# Designing a minibinder for a 4Fe-4S dicluster protein

How can a small helical protein grip a surface that mixes greasy side chains, charged groups and exposed backbone? Covering nonpolar atoms is usually favorable, but any polar group buried along the way gives up its water and needs a new partner. The target posing this problem is a 4Fe-4S dicluster domain-containing protein from a Chloroflexota bacterium.

Target sequence: MTSQCSHAAVEGSAGTGATHPARPRASAGAITITINHEWCKGCYICVSVCPRDVLAIDESTWTGRFHPVIVAHAENCALCRHCELLCPDLAIEVLAEA

Starting binder, 76 residues: PQNFTENIIRKARKYMRDFNQKIRKNARKNRGDLLELFEDFFREIRQDPDLKAYFKGLSDEEILRVLRSIMRRLRQ

In silico complex, binder last:
């Protein structure tokens, strides 16, 4: 009698795909962003070109004479590769595991 | 003697050096203007008579990885 009464809860929860990004976490760890701090010169172009706030400047520490760029929100990455492409020192690599 | 590899390396180095200078000069421009520079770079390198056959059929990402491989070796 009550075993088929999941309709209301399902519709309220069925908005899960509509209420947040439908991105299965199976590939979330497949995007790796590597920053070679030996090559990086701290120009921060990569931070400025990223539209998703994936990269940030860690102002709490130093690498050489500048604050390092870090990966702050890898989960926001959309694989546009612009940070990798526009880095004049080739310090950034974006890898997508298939 | 065949210096095909040296010629490709010399050209890649020049293109990357010129591109990096242009990017640094425009570092304070908005994201869209910076992306136009990157699009112009790939259009130009694809038209280079010494490189175009080598990069025929490659995506911009594949060309970038070839160029990065070359430049990484030069840093060794």
């Amino acid at each position: 009698m009550t075993s088929q009464c999941s309709h209301a809860a399902v519709e309220g929860s069925a908005g899960t795909g509509a209420t947040h990004p439908a991105r299965p976490r199976a590939s979330a760890g497949a995007i790796t962003i590597t920053i070679n701090h030996e090559w990086c010169k701290g120009c921060y172009i990569c931070v400025s070109v990223c539209p998703r706030d994936v990269l940030a400047i860690d102002e709490s520490t130093w690498t050489g004479r500048f604050h390092p760029v870090i990966v702050a929100h890898a989960e926001n990455c959309a694989l546009c590769r612009h940070c990798e492409l526009l880095c004049p020192d080739l310090a950034i690599e974006v890898l997508a595991e298939a | 003697p065949q210096n095909f590899t040296e010629n490709i390396i010399r050209k890649a180095r020049k293109y990357m050096r010129d591109f990096n200078q242009k990017i640094r000069k425009n570092a304070r421009k908005n994201r869209g203007d910076l992306l136009e520079l990157f699009e112009d770079f790939f259009r130009e390198i694809r038209q280079d008579p010494d490189l175009k056959a080598y990069f025929k059929g490659l995506s911009d990402e594949e060309i970038l990885r070839v160029l990065r491989s070359i430049m990484r070796r030069l840093r060794q």

All structures and outcomes here are computed by a structure prediction model, not measured. Each candidate carries mutations in the binder and is compared with the best design so far.

At the start, the binder's helices 1 and 2 lie against the target's Ile45, Val49, His82, Leu85, Leu86 and Pro88. Its helix 4 runs from the target's Arg81 past Leu90 to Trp39.

## Exposed backbone and the helical face

What happens when Arg68Glu reverses a charge on helix 4? It is expected to hurt. Arg68 lies against the target's Glu84 and Leu90 and hydrogen-bonds to the backbone of Leu90 and Ile92, whereas the mutant cannot be placed with confidence. Glutamate cannot donate those bonds, and it may also be repelled by the target's nearby Glu84 and Glu93.

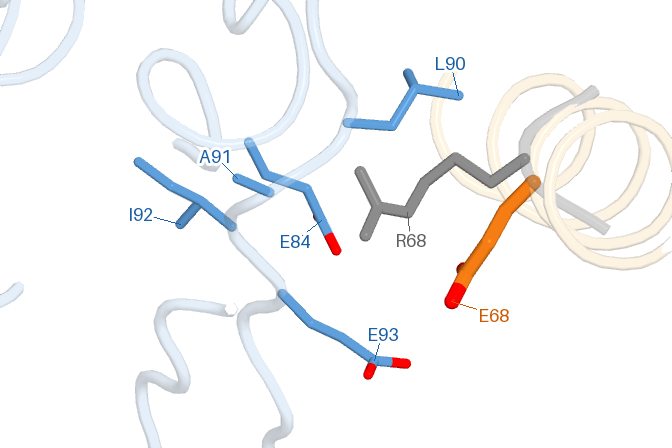
Arg68Glu overlaid on the earlier complex near the target's Glu84, Leu90 and Ile92, with the old side chain gray, the new one orange and target residues blue. In every panel, a dashed line is a polar contact in that particular model; a bond that most other predictions lack is treated as absent in the text.

How does Leu35Glu, on helix 2, fare? It is predicted to be harmless, though no improvement. Leu35 touches the target's His82, while glutamate finds no lasting partner. The binder shifts, and helix 1 trades contacts at the target's Pro88 for others at Ile45 and Val49, which may offset the loss. Leucine stays.

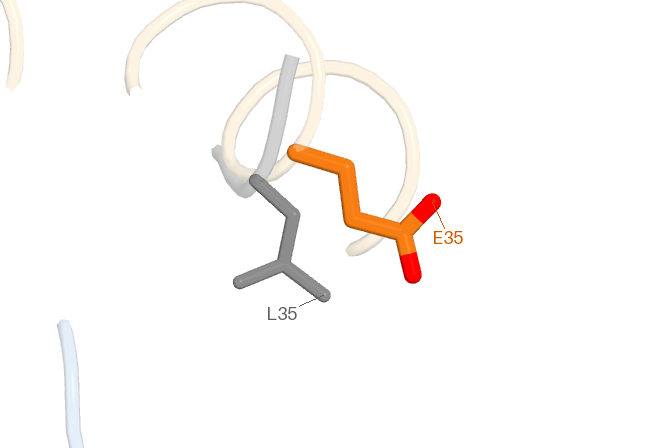
Leu35Glu, with the old binder overlaid on the new arrangement and no target residue close enough to draw.

What does Asn20Ile do on helix 1? This candidate is predicted to bind worse. Asn20 both rests on the target's Pro88 and hydrogen-bonds to its backbone, and with isoleucine the binder's placement becomes uncertain. A hydrocarbon side chain cannot make that bond, so the polar amide probably matters.

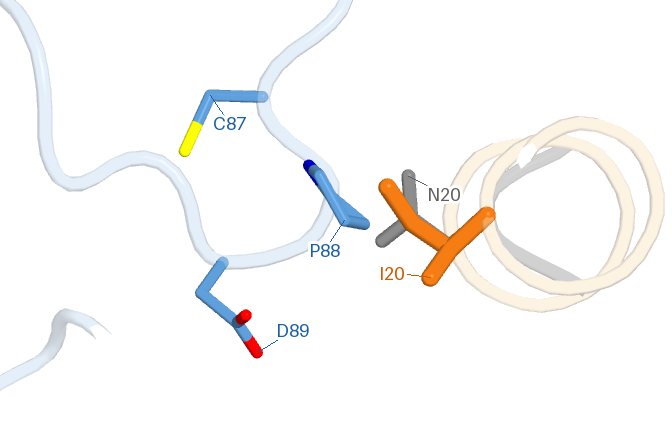
Asn20Ile overlaid on the earlier complex beside the target's Cys87, Pro88 and Asp89.

And Phe38Met, on helix 2? It is expected to help, and this candidate becomes the best design so far. Methionine touches the same target residues as phenylalanine: His82, Leu85 and Leu86. Elsewhere, the binder's Met16 reaches the target's Leu90 and its Leu34 reaches Leu86, while its Arg68 leaves Glu84. A flexible chain may let the surfaces settle together more comfortably than a rigid ring does.

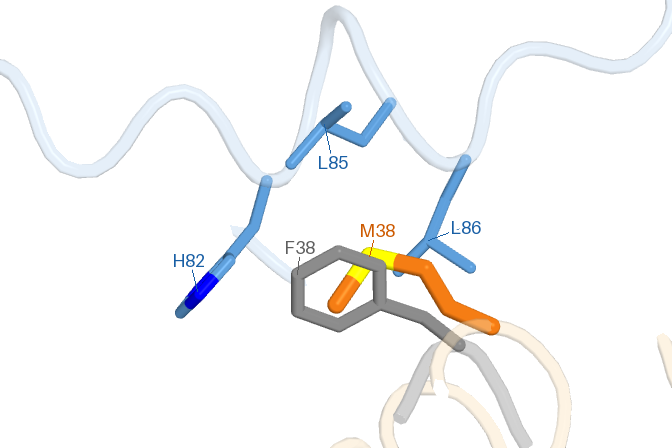
Phe38Met against the target's His82, Leu85 and Leu86.

What comes of combining Ala27Trp, Arg31Glu and Leu34Tyr, in helix 2 and the loop before it? The combination underperforms in silico. Trp27 adds the target's Ser48 to an existing contact with Ile45, and Tyr34 adds Val49 to one with Leu86. Glu31, however, loses arginine's hydrogen bonds to the target's His82 and Val49 backbone, along with its packing on Val49 and Pro51. That loss is a plausible cause, but the three mutations cannot be separated.

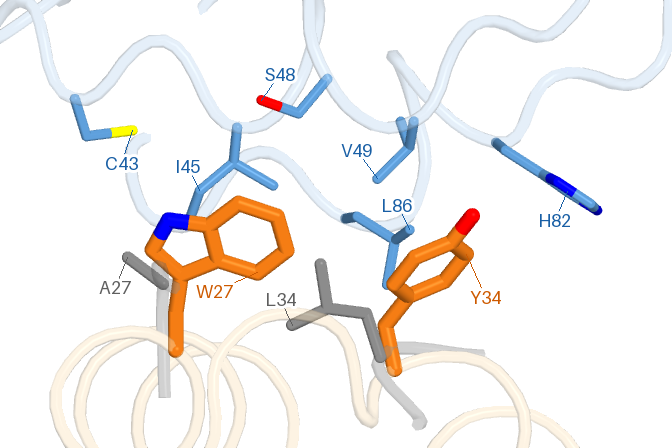
Ala27Trp and Leu34Tyr near the target's Ile45, Ser48, Val49 and Leu86.

How does Arg68Gln compare? Predicted binding is about the same, so arginine stays. Glutamine gives up the bonds to the target's Leu90 and Ile92 backbone and rests against Glu84, while the binder's Arg72 and Phe19 pick up packing on the target's Glu93 and Leu85, respectively. Those backbone bonds therefore seem dispensable, which makes charge a likelier explanation for the glutamate result.

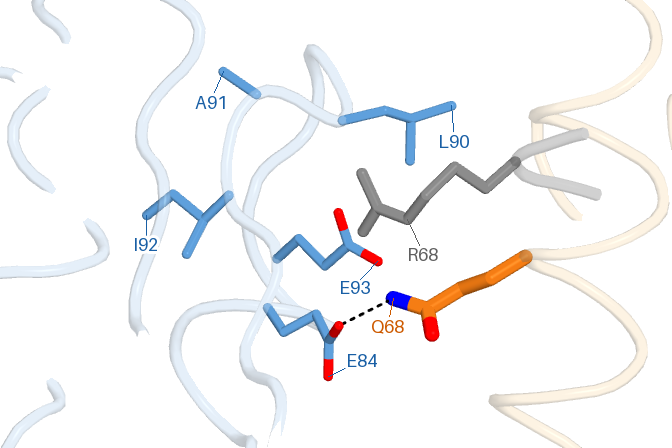
Arg68Gln among the target's Glu84, Leu90, Ile92 and Glu93.

## Along the nonpolar patch and its edges

What is the effect of Ile23Tyr on helix 1? The candidate is a far poorer predicted binder. In the best design so far, Ile23 sits against the target's Pro88, and with tyrosine no reliable complex emerges. The long, rigid ring may be too large for the space beside the target's Ile45, Leu86 and Pro88.

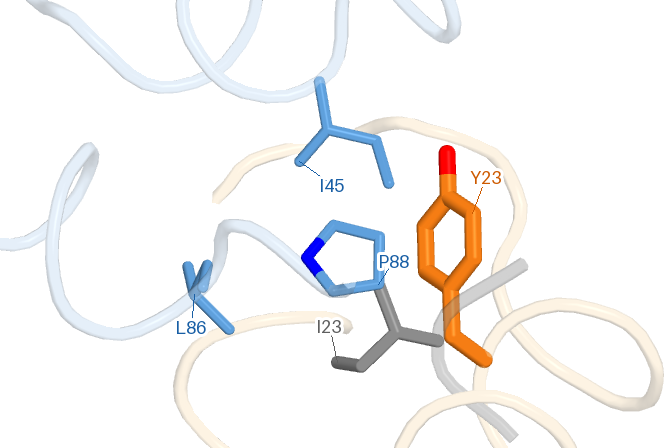
Ile23Tyr overlaid on the earlier complex near the target's Ile45, Leu86 and Pro88.

How about Leu35Arg? It is expected to hurt badly. Leucine's contact with the target's His82 gives way to an uncertain placement of the whole binder. Since glutamate was tolerated here in the starting design, losing leucine is unlikely to be the full explanation. Arginine's length, or its positive charge near the target's Arg81, may be the trouble.

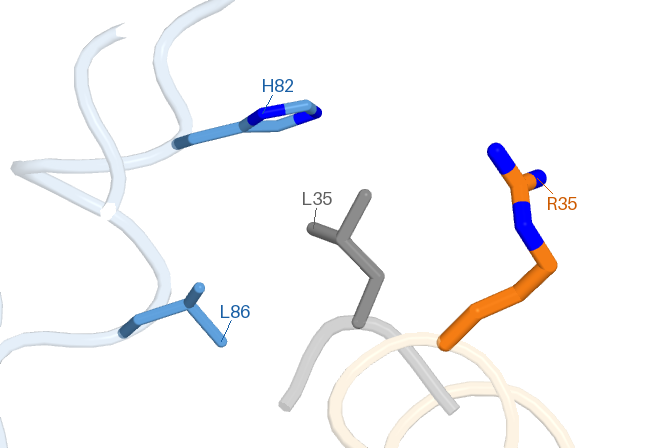
Leu35Arg beside the target's His82 and Leu86.

What do Ala27Phe, Phe42Leu and Arg75Ser do together? The candidate is predicted to bind much worse. The original residues touch the target's Ile45, Leu85 and Trp39, respectively, and the model is unsure where the mutant sits. Crowding at position 27 or thinner packing at 42 and 75 could contribute, but no single mutation can be blamed.

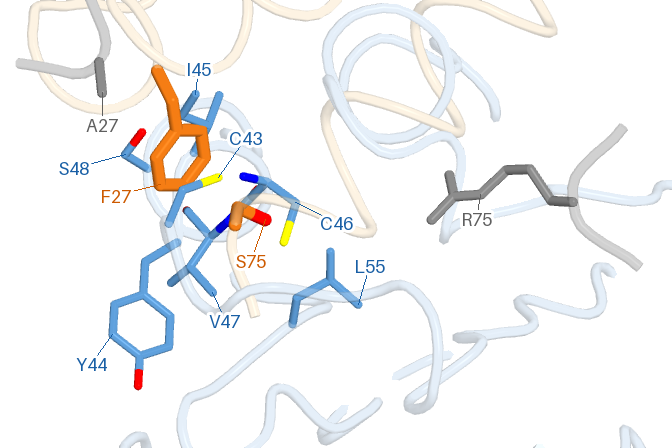
Ala27Phe and Arg75Ser overlaid on the earlier complex, with target residues including Cys43, Ile45 and Ser48.

Where do Leu35Lys, Arg68Ala and Arg72Met lead? Together they are predicted to be very harmful. The mutations remove the leucine beside the target's His82, the arginine bonded to its backbone, and the arginine that touches its Trp39 and forms a salt bridge with Glu93. No trustworthy arrangement remains. Lys35 echoes the positive charge of Arg35, although losing two arginines from helix 4 could matter as much.

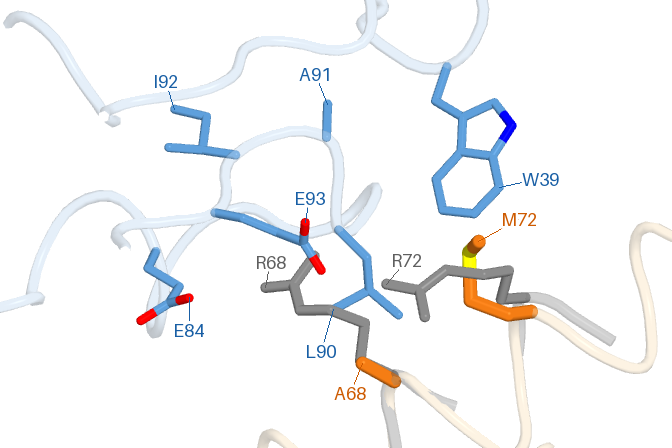
Arg68Ala and Arg72Met overlaid on the earlier complex near the target's Trp39, Leu90 and Glu93.

What about exchanging one isomer for another with Leu34Ile? This candidate is a poorer predicted binder. Isoleucine keeps leucine's contact with the target's Leu86 and also touches Ile45 and Val49, while the binder's Arg24 slips off the target's Pro88. The contacts do not clearly explain the outcome. Isoleucine branches close to the backbone and generally suits helices less well, which may outweigh the added packing.

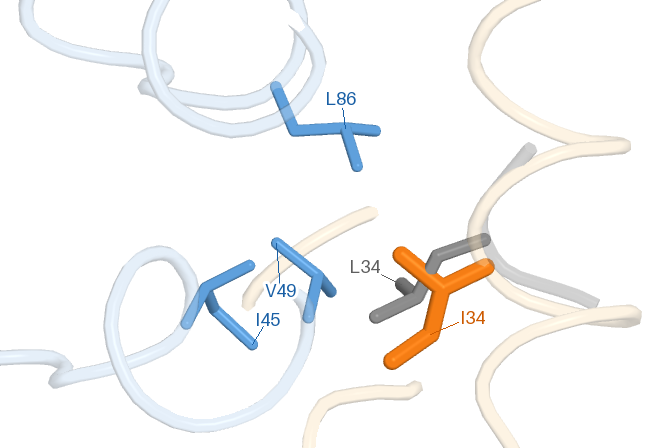
Leu34Ile against the target's Ile45, Val49 and Leu86.

How does the set Ala27Gly, Met38Tyr and Glu61Ala perform? It underperforms in silico. Before the change, Ala27 touches the target's Ile45, Met38 covers its His82, Leu85 and Leu86, and Glu61 forms a salt bridge with its Arg81. Afterwards, the complex is uncertain. Stripping two side chains and putting a polar ring into a largely greasy site could each be costly, but their shares are unknown.

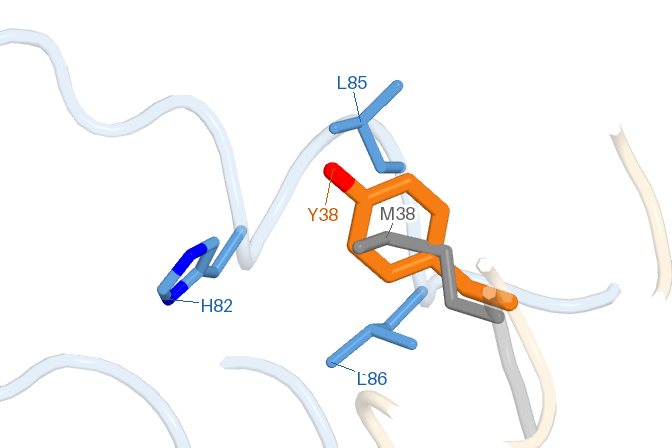
Met38Tyr beside the target's His82, Leu85 and Leu86.

## Helix 4 and helix 1 around the target's loops

What follows from Arg75Gln, near the binder's C-terminus? It is expected to make little difference, and it is not adopted. Arginine leans on the target's Trp39, while glutamine keeps no regular contact. This peripheral interaction appears to contribute little.

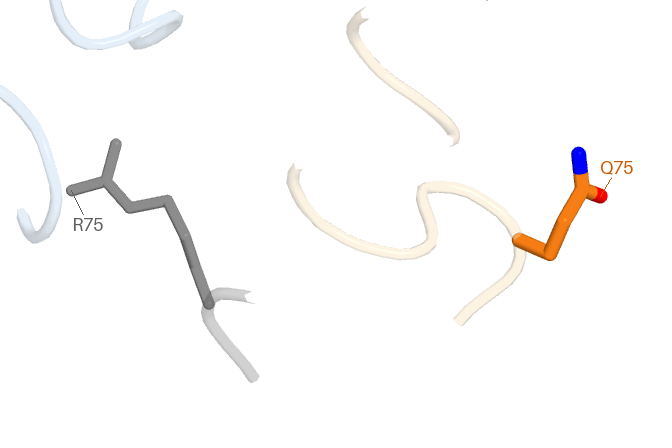
Arg75Gln, with the old binder overlaid on the new arrangement and no target residue within drawing range.

What does shortening a side chain with Arg68Ser do? It is predicted to be harmless, without earning a place in the design. Serine loses the packing on the target's Leu90 and both backbone bonds. As with glutamine, the binder's Arg72 meets the target's Glu93 and its Phe19 meets Leu85, perhaps compensating. Two neutral polar residues are thus tolerated at this position.

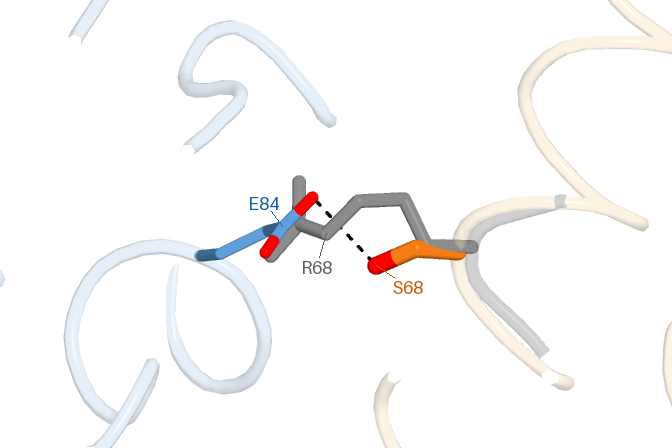
Arg68Ser near the target's Glu84, with the old binder overlaid on the new arrangement.

What does the extra hydroxyl of Phe19Tyr bring to helix 1? The candidate is a better predicted binder and becomes the best design so far. Phe19 only grazes the target's Leu85 and Leu86, whereas tyrosine hydrogen-bonds to the backbone of Leu85. The hydroxyl probably turns a loosely placed ring into an anchor by reaching a polar partner amid nonpolar side chains.

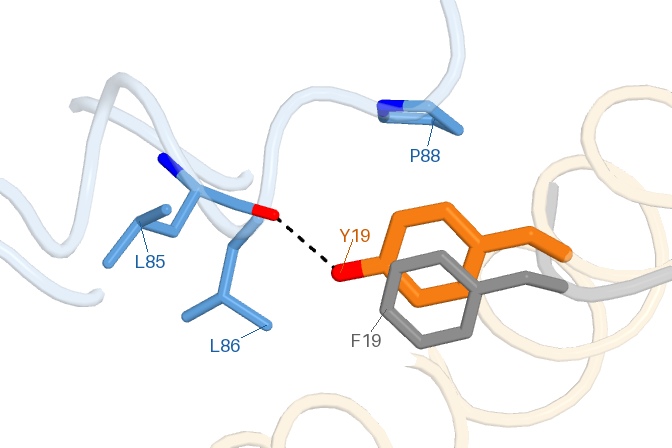
Phe19Tyr near the target's Leu85, Leu86 and Pro88.

How do Ile23Leu, Arg24Gln and Ala27Arg work as a group? The candidate outperforms the best design so far in silico, and all three mutations carry forward. Leu23 keeps the contact with the target's Pro88 and adds Leu86. Gln24 gives up a salt bridge with the target's Asp89 and merely brushes that loop, while Arg27 touches Ile45 as alanine did. The binder's Arg68 also gains packing on the target's Glu93. A closer fit at position 23 is one possible reason, but the credit belongs to the group.

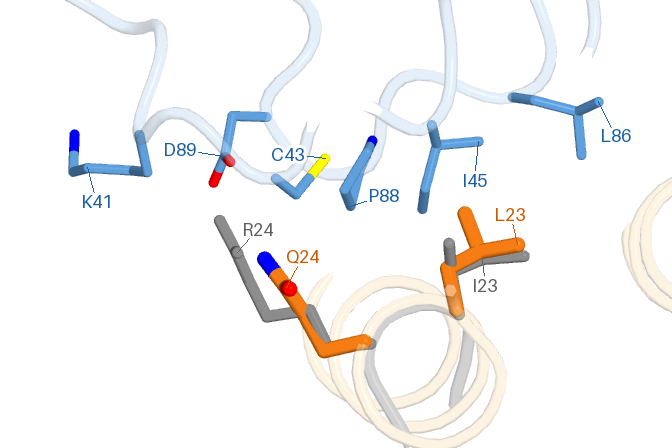
Ile23Leu and Arg24Gln near the target's Cys43, Leu86, Pro88 and Asp89.

What about Ser69Glu, on helix 4? It is predicted to be helpful and is carried forward. Neither serine nor glutamate stays in touch with the target, so contacts do not explain the gain. Glutamate might steady the helix by pairing with the binder's own Arg65 or Arg72.

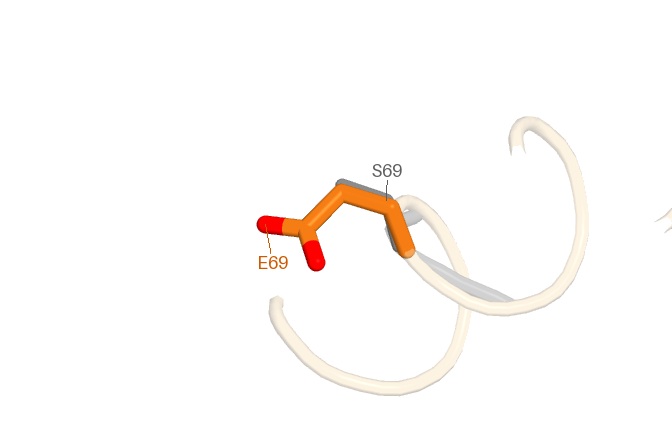
Ser69Glu, with no target residue near enough to be shown.

And Met71Leu, on the same helix? This candidate is predicted to bind worse, so methionine stays. Met71 rests on the target's Leu90, which the shorter leucine scarcely reaches. The binder's Arg68 also loses its packing on that leucine, and its Leu34 leaves the target's Val49. Methionine's reach and flexibility seem to suit this gap.

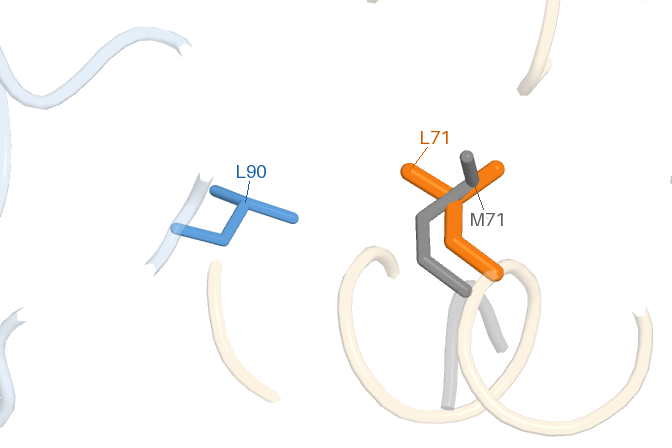
Met71Leu beside the target's Leu90.

## What this target wants from a binder

The best design overall carries Phe19Tyr, Ile23Leu, Arg24Gln, Ala27Arg, Phe38Met and Ser69Glu. It is predicted to bind far better than the starting design, with a confidently modelled interface.

Final sequence: PQNFTENIIRKARKYMRDYNQKLQKNRRKNRGDLLELMEDFFREIRQDPDLKAYFKGLSDEEILRVLREIMRRLRQ

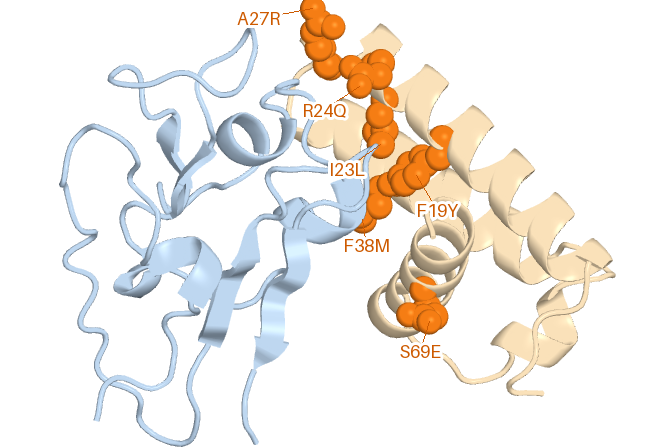
The final complex, with the target pale blue, the binder pale orange and side chains that differ from the start as orange spheres.

The predictions favor well-fitted aliphatic side chains over the target's nonpolar surface. The binder's Met38 covers the target's His82, Leu85 and Leu86, its Leu34 meets Val49 and Leu86, and its Met71 reaches Leu90. Its Leu23, adopted as part of a group, lies on the target's Leu86 and Pro88. Shape seems to matter, since even isoleucine at 34 or leucine at 71 lowers predicted binding.

They also favor hydrogen bonds to the target's backbone, from the binder's Tyr19 to Leu85 and from its Asn20 to Pro88. The binder's Arg31 bonds similarly to the target's Val49, although it was never changed alone. Glutamate is preferred over serine at binder position 69, apparently for indirect reasons. Position 68 accepts glutamine or serine, and position 75 accepts glutamine.

In the binder, the predictions argue against tyrosine at 23, arginine and perhaps lysine at 35, glutamate at 68, and a nonpolar replacement such as isoleucine for Asn20.